Antibody variants against a branched-chain amino acid ABC transporter permease

The target is a branched-chain amino acid ABC transporter permease, or a part of it: MWDHIQKYWLTYAMGIVAGGLGALWKWVRGKFRTLDAMKEANLALLHDRLYQGCKHYIAQGHIDVDSLKNIEYLYRAYHALGGNGTGTELYTRVQKLPIKED

The starting antibody Fv, with VH and VL each numbered sequentially: VH: EVQLVESGGGLVQPGRSLRLSCTASGFTSDNRRMSWVRQAPGKGLEWVAEIIKGVIEPHTEYAESVKGRFTISRDDSKSIVYLQMNSLRTEDTALYYCTRVIDEDDDDEKDEWSYIDVWGKGTTVTVSS VL: DIQMTQSPSSVSASVGDRVTITCRASQSVENLLNWYQQKPGKAPKLLIYAATRLQSGVPSRFSGSGSGTDFTLTISSLQPEDFASYFCQQDYGFTSTFGGGTKVEME

This is the structural model for those sequences.
Amino acid sequence: MWDHIQKYWLTYAMGIVAGGLGALWKWVRGKFRTLDAMKEANLALLHDRLYQGCKHYIAQGHIDVDSLKNIEYLYRAYHALGGNGTGTELYTRVQKLPIKED
Amino acid sequence: EVQLVESGGGLVQPGRSLRLSCTASGFTSDNRRMSWVRQAPGKGLEWVAEIIKGVIEPHTEYAESVKGRFTISRDDSKSIVYLQMNSLRTEDTALYYCTRVIDEDDDDEKDEWSYIDVWGKGTTVTVSS
Amino acid sequence: DIQMTQSPSSVSASVGDRVTITCRASQSVENLLNWYQQKPGKAPKLLIYAATRLQSGVPSRFSGSGSGTDFTLTISSLQPEDFASYFCQQDYGFTSTFGGGTKVEME
């Protein structure tokens, strides 16, 4: 009787702990998947804004200080999220533009 | 006019570190793009690194041969550009020039270009076992 | 990195000769190519920028041509002071690169 009650409570307690750890793991995985999706969405938006902005100034052949500052903010966020490739190439070209006010 | 004076070169063993300095003097116009170019004895020119001042933060680029080992930086309050050289190898032996790069355009044709307009005299780095 | 292949590596020539030096880029650098002259013991000096534009103070016997991947420096009539080394440099890519150089020496 006493040994059975002790086994029941131990089994029940272990089941609750295992269930709780499993639920926590699922919740943590869900949060990481959401963060990954937000990262990819932000990268896509930053890439588009960076691509369009850099292309404009490269075609213009120069850039003003305020516009360069804006491009630098965009690139910093893009790079911090792991962006590279075309965005970095265009950014490097913008950094080599003459600075002029229109 | 702008003058560039390099210092900090010397003889070091492979695997050691050395820091080069480049002091700019002359008028106070913008030294926005600065670079290091090296020349091994009896060899050609090799671009090493550049730093662009930027508005928010500096932009840096490195030759593949030195990436991860060399770090370029600047202190605009002192008009100094640094090249920190770590994990030096015998093939890093060279005369190191500090240079200023000018970006210009043609207002009429909206073309842009860049070139090195000022070279220092160089500082010699010898890496020998 | 964009590779710059410069040829020839050396030229033996006499005063009055026409000297032609070429650079080839591994990919297009548009017109962002410069030519430098270096005399022994001295720092390099700019001759040509933007592929074709002559720097102030450079004699008109120097000319540059080309765009994209193939570029040429021409000295129309070699003078005694033109015996030196010549380098091309691209500044289009992430990094800048120099050609291997061409030594112009007296025959």

All structures and effects on binding here are computed predictions, and none has been measured.

What happens when VH Ile52 to Leu is combined with VH Asp107 to Asn? In the starting design, Ile52 rests against target Gln95 and Asp107 forms a salt bridge with target Lys100. The variant is predicted to bind more weakly, so the start remains the running best. The model cannot place it reliably on the target. Leucine shifts the side chain's branch point and asparagine removes a charge, and either could be responsible.

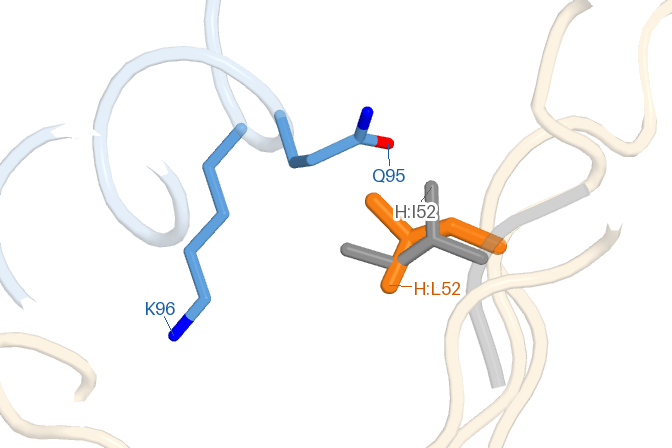
VH Ile52 to Leu, with the old side chain in gray, the new one in orange, and target Gln95 and Lys96 in blue. Only one of the repeated predictions is pictured each time, with dashes for its possible hydrogen bonds; the text goes by what most predictions agree on, which may be fewer bonds.

How does VH Gly54 to Tyr fare? This CDR-H2 glycine only grazes target Glu72 and Gln95. The mutation is computed to be strongly unfavorable, and no dependable bound structure emerges. There may be no room for a ring here, or the loop may need a backbone shape that only glycine adopts easily.

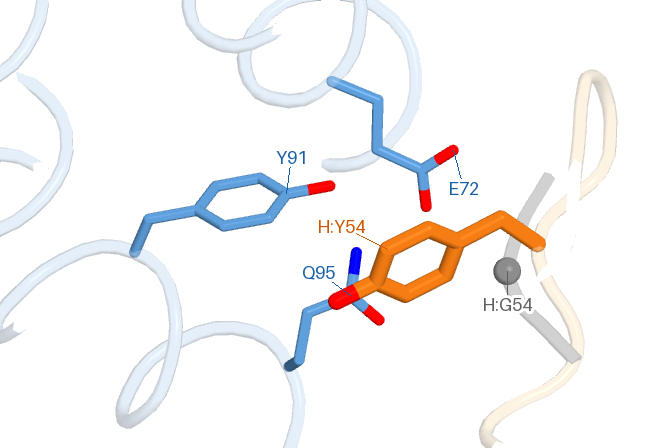
VH Gly54 to Tyr, overlaid on the earlier design's pose, near target Glu72, Tyr91 and Gln95.

What about VH Gly54 to Lys together with VH Glu112 to Asp? The glycine lies at the edge of target Glu72 and Gln95, while Glu112, in CDR-H3, leans on target Leu97. By the model, this variant is far less likely to bind. Its contacts are uncertain. Losing the glycine could account for the result, as in the previous trial, so the effect of shortening the acidic side chain is unknown.

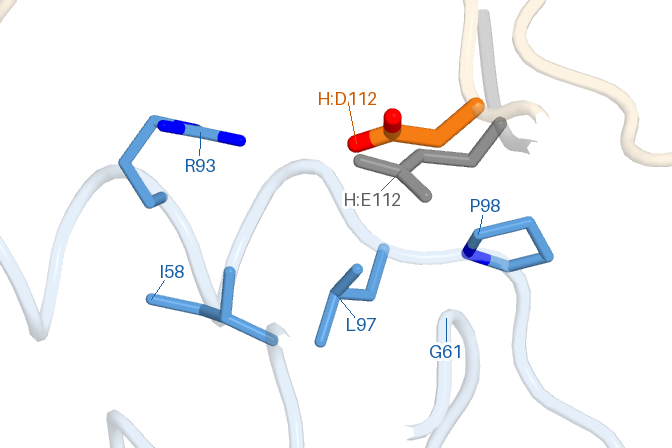
VH Glu112 to Asp, shown with target Gly61, Leu97 and Pro98.

What comes of pairing VH Ile52 to Trp with VH Glu112 to Arg? The original residues touch target Gln95 and Leu97, respectively. The pair is predicted to be highly deleterious, leaving no trustworthy model of the complex. Tryptophan may crowd target Gln95, and arginine brings positive charge toward a stretch of target already rich in it. The trial cannot separate these effects.

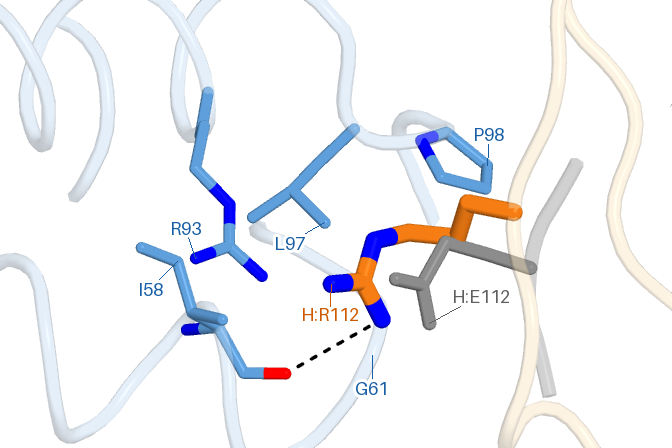
VH Glu112 to Arg, shown with target Gly61, Arg93, Leu97 and Pro98.

How does the design respond to VH Ile56 to Trp plus VL Phe94 to His? Ile56 lies against target Lys69, Glu72 and Tyr73, and its backbone hydrogen bonds to that glutamate. Phe94, in CDR-L3, covers target Thr88, Glu89 and Thr92. Predicted binding is weaker than for the running best. The new contacts cannot be read with confidence, but a bulkier residue on one helical patch or a more polar ring on the other could disturb the fit.

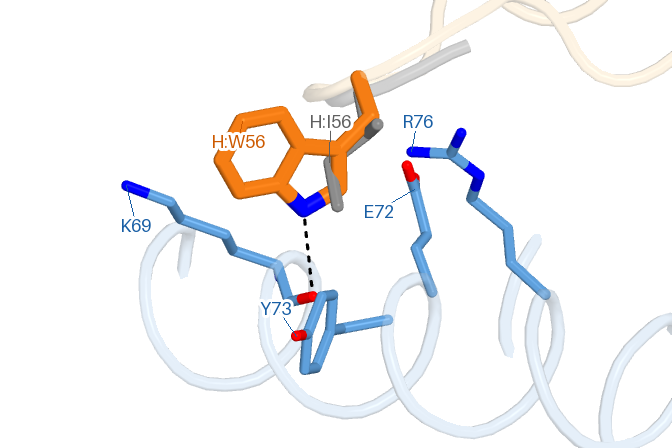
VH Ile56 to Trp beside target Lys69, Glu72, Tyr73 and Arg76.

What does VH Ile52 to Leu do alone? The isoleucine sits in CDR-H2, against target Gln95. Its replacement is computed to be unfavorable, and the binding geometry is again unresolved. This mutation is therefore enough to explain the first trial's loss. The two side chains are equal in size, which suggests that shape matters here, perhaps isoleucine's branch close to the backbone.

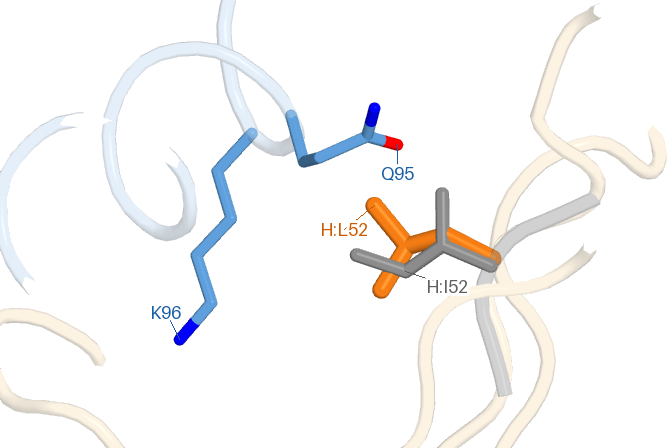
VH Ile52 to Leu next to target Gln95 and Lys96.

What if VH Ile52 to Gln comes with VL Tyr92 to Trp? Ile52 contacts target Gln95, whereas Tyr92 in CDR-L3 just brushes target Arg93. The variant is predicted to bind much more weakly and has no well-defined position on the target. Glutamine gives up isoleucine's branched, nonpolar shape, a plausible cost, though the larger VL ring may contribute too.

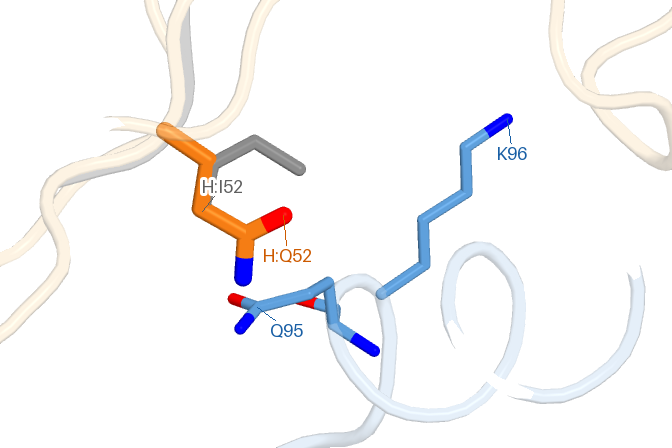
VH Ile52 to Gln, superimposed on the earlier design's pose, with target Gln95 and Lys96.

What is the effect of VH Asp103 to Ser? This CDR-H3 aspartate lies against target Lys96 and Pro98. The mutation is computed to be strongly favorable and is carried forward in the new running best. Serine keeps the Pro98 contact and hydrogen bonds to the backbone of target Lys96. Nearby, VH Asp105 now presses against target Lys100, and VH Glu112 reaches target Gly61. A small hydroxyl can donate a hydrogen bond where a carboxylate cannot, which probably lets the loop settle closer.

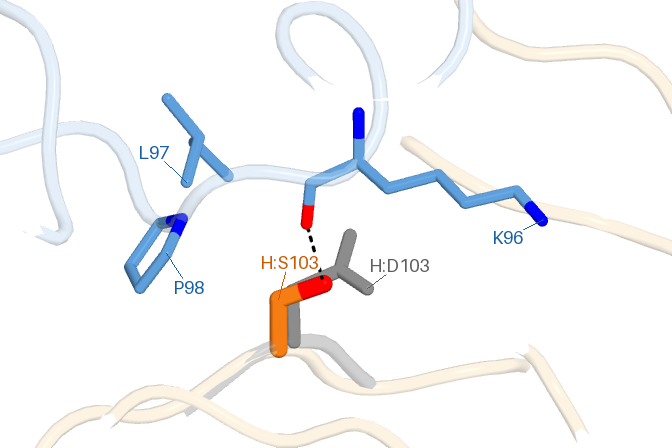
VH Asp103 to Ser alongside target Lys96, Leu97 and Pro98.

How do VH Gly54 to His and VH Ile56 to Asn perform together? In the running best, Gly54 scarcely meets target Glu72, while Ile56 contacts target Lys69, Glu72 and Tyr73 and bonds to Glu72 through its backbone. The model makes this variant much less likely to bind and offers no reliable interface. Replacing the glycine is again a likely cause, and polar asparagine may also lose the packing that isoleucine supplies.

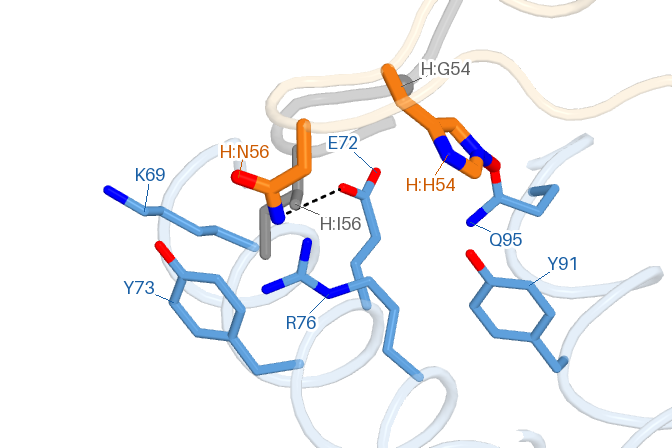
VH Ile56 to Asn and VH Gly54 to His, with target Lys69, Glu72, Tyr73 and Gln95.

What follows from VH His59 to Tyr? This CDR-H2 histidine nestles against target Tyr91 and Gln95. Tyrosine is predicted to be severely deleterious. With no firm structure for the complex, contacts do not explain the loss, though the longer side chain may be too large for the space beside this helix.

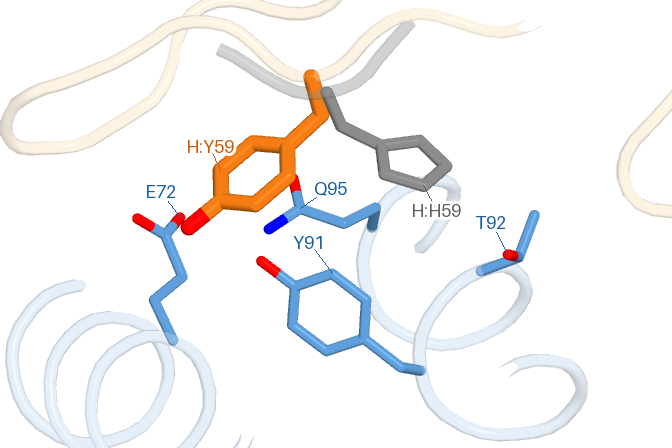
VH His59 to Tyr, laid onto the earlier design's pose, near target Tyr91, Thr92 and Gln95.

Where does VH Ser103 to Phe with VL Asp91 to Lys leave the design? Ser103 bonds to the backbone of target Lys96 and touches target Pro98, and Asp91 makes a salt bridge with the same lysine. Much weaker binding is predicted, with no convincing placement of the antibody. Both mutations plausibly hurt: phenylalanine trades a hydrogen bond donor for bulk, and the new lysine would face a like charge.

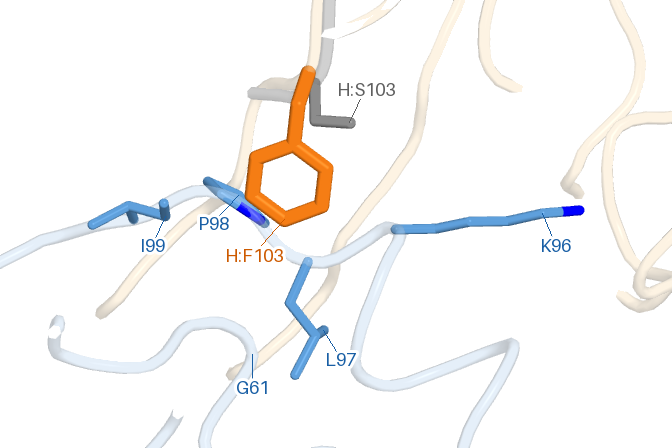
VH Ser103 to Phe, overlaid on the earlier design's pose, beside target Lys96, Leu97 and Pro98.

How does VH Ile56 to Leu compare with the running best? The isoleucine spans target Lys69, Glu72 and Tyr73. The mutation is predicted to be neutral and is not kept. Leucine touches the same residues and preserves the backbone hydrogen bond to target Glu72. This site seems less particular about branching than VH position 52.

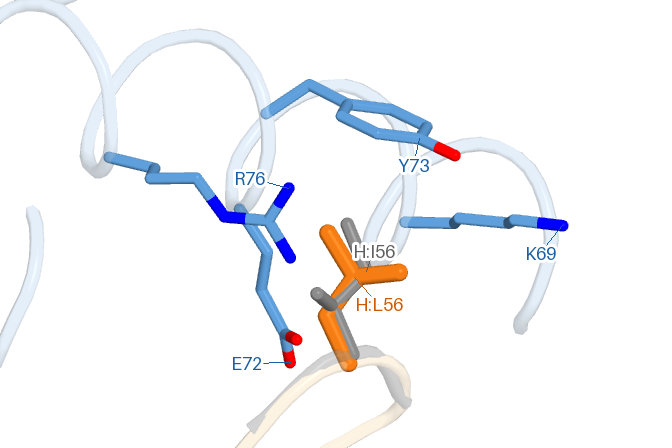
VH Ile56 to Leu with target Lys69, Glu72, Tyr73 and Arg76.

What does the model make of VH Lys110 to Arg? This CDR-H3 lysine has only glancing contact with target Ala59, Gln60 and Gly61. Predicted binding is about the same, and the running best keeps its lysine. Arginine skims the same residues just as lightly, so exchanging one positive side chain for another at the rim probably changes little.

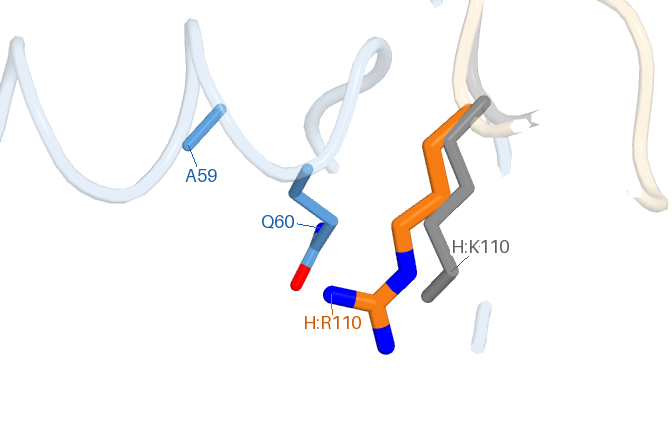
VH Lys110 to Arg near target Ala59 and Gln60.

What happens with VH Asp105 to Tyr? The aspartate, in CDR-H3, contacts target Pro98 and Lys100 and forms a salt bridge with the latter. The variant is predicted to bind more tightly and becomes the running best. Tyrosine loses the salt bridge but still touches both residues and extends to target Gly61 and His62. Elsewhere, framework residue VH Glu61 gains packing and a hydrogen bond with target Thr92. A ring spanning two target loops appears to be worth more than the charge pair, perhaps because VH Asp107 also pairs with target Lys100.

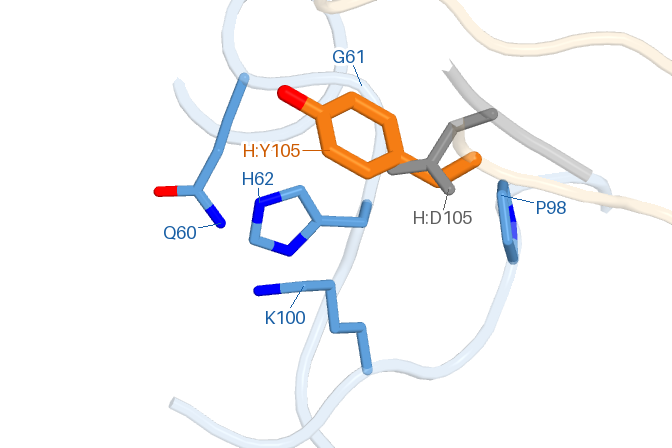
VH Asp105 to Tyr among target Gly61, His62, Pro98 and Lys100.

How does VH Gly54 to Arg behave in this background? The glycine makes only faint contact with target Glu72 and Gln95. Arginine is computed to be very unfavorable, and the complex cannot be modeled with confidence. Any attraction to target Glu72 apparently fails to compensate. Aromatic and positive replacements fare alike, pointing to a limit on space or backbone shape.

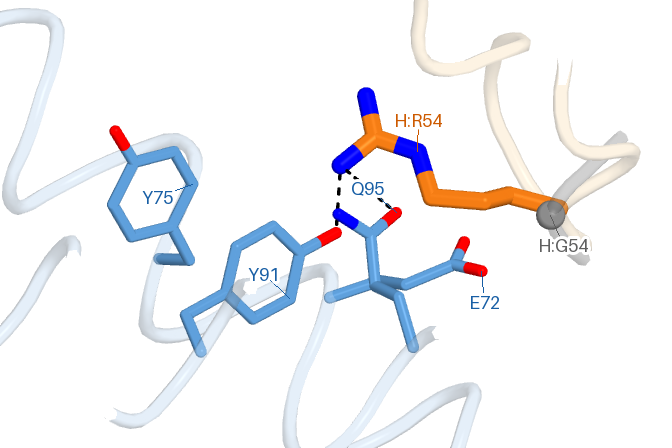
VH Gly54 to Arg with target Glu72, Tyr75, Tyr91 and Gln95.

What results from VH Glu112 to Tyr combined with VL Phe94 to Ala? In the running best, Glu112 touches target Gly61 and Pro98, and Phe94 lies over target Thr88, Glu89 and Thr92. The pair is predicted to be beneficial, and both mutations enter the running best. Tyrosine keeps the glutamate's contacts and adds target Leu97, while alanine retains only target Thr92. The ring may suit the nonpolar leucine and proline, or alanine may ease crowding at the helix. Neither mutation is tested alone, so neither can take the credit.

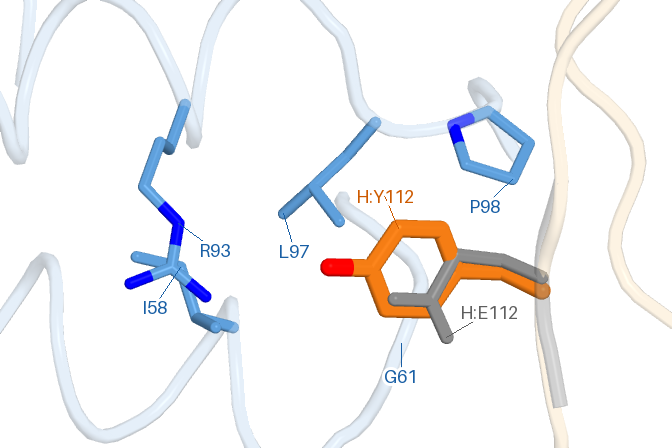
VH Glu112 to Tyr beside target Gly61, Leu97 and Pro98.

What does VL Asp91 to Tyr do? This CDR-L3 aspartate holds target Lys96 through a salt bridge and a backbone hydrogen bond. By the model, the variant is less likely to bind, so the aspartate stays. Tyrosine finds no lasting contact with the target, VL Tyr92 loses its hold on target Arg93, and VL Ala94 leaves target Thr92. Target Lys96 gains packing from VH Ile52 and a backbone hydrogen bond from VL Ala94, but these apparently do not make up for the lost charge pair and neighboring contacts.

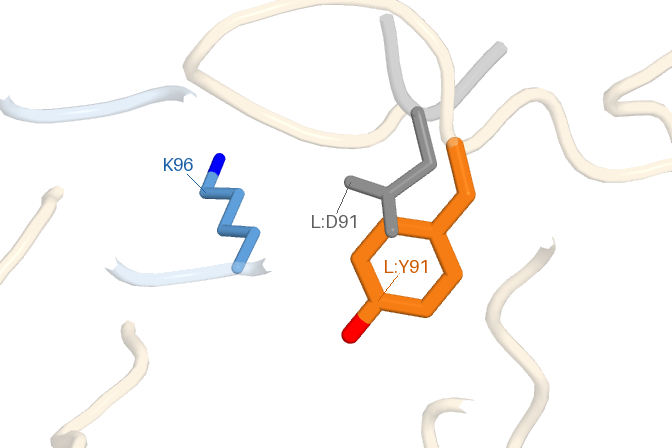
VL Asp91 to Tyr next to target Lys96.

The best design overall carries VH Asp103 to Ser, VH Asp105 to Tyr, VH Glu112 to Tyr and VL Phe94 to Ala, and is predicted to bind much more tightly than the start. Its sequence is: VH: EVQLVESGGGLVQPGRSLRLSCTASGFTSDNRRMSWVRQAPGKGLEWVAEIIKGVIEPHTEYAESVKGRFTISRDDSKSIVYLQMNSLRTEDTALYYCTRVISEYDDDEKDYWSYIDVWGKGTTVTVSS VL: DIQMTQSPSSVSASVGDRVTITCRASQSVENLLNWYQQKPGKAPKLLIYAATRLQSGVPSRFSGSGSGTDFTLTISSLQPEDFASYFCQQDYGATSTFGGGTKVEME

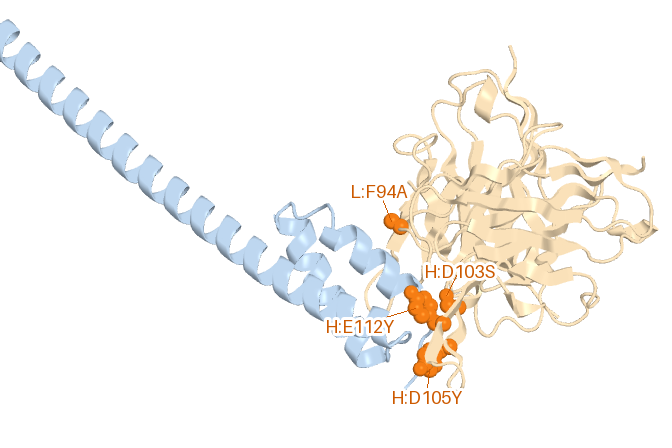
The whole final complex, with the target in pale blue, the antibody in pale orange, and side chains that differ from the start as orange spheres.

What, then, does this target want from a binder? The predictions favor a close fit along target Gln95 to Lys100. Around target Lys96, they favor a small hydrogen bond donor at VH 103 and a negative charge at VL 91. Over the target loops bearing Gly61 and Pro98, they favor tyrosine at VH 105, while tyrosine at VH 112 is supported only together with alanine at VL 94. The confidently modeled final interface also has polar links from VH Arg32 to target Gln95, VH Asp107 to target Lys100, VH Glu61 to target Thr92 and VL Tyr92 to target Arg93, though no trial isolates their value.

Against the target's helices, the predictions favor keeping CDR-H2 compact: isoleucine at VH 52, glycine at VH 54, isoleucine or leucine at VH 56 and histidine at VH 59, with the loop's backbone hydrogen bonding to target Glu72. They argue against adding a large side chain at VH 54, reshaping VH 52, enlarging the ring at VH 59, or removing the VL charge that meets target Lys96.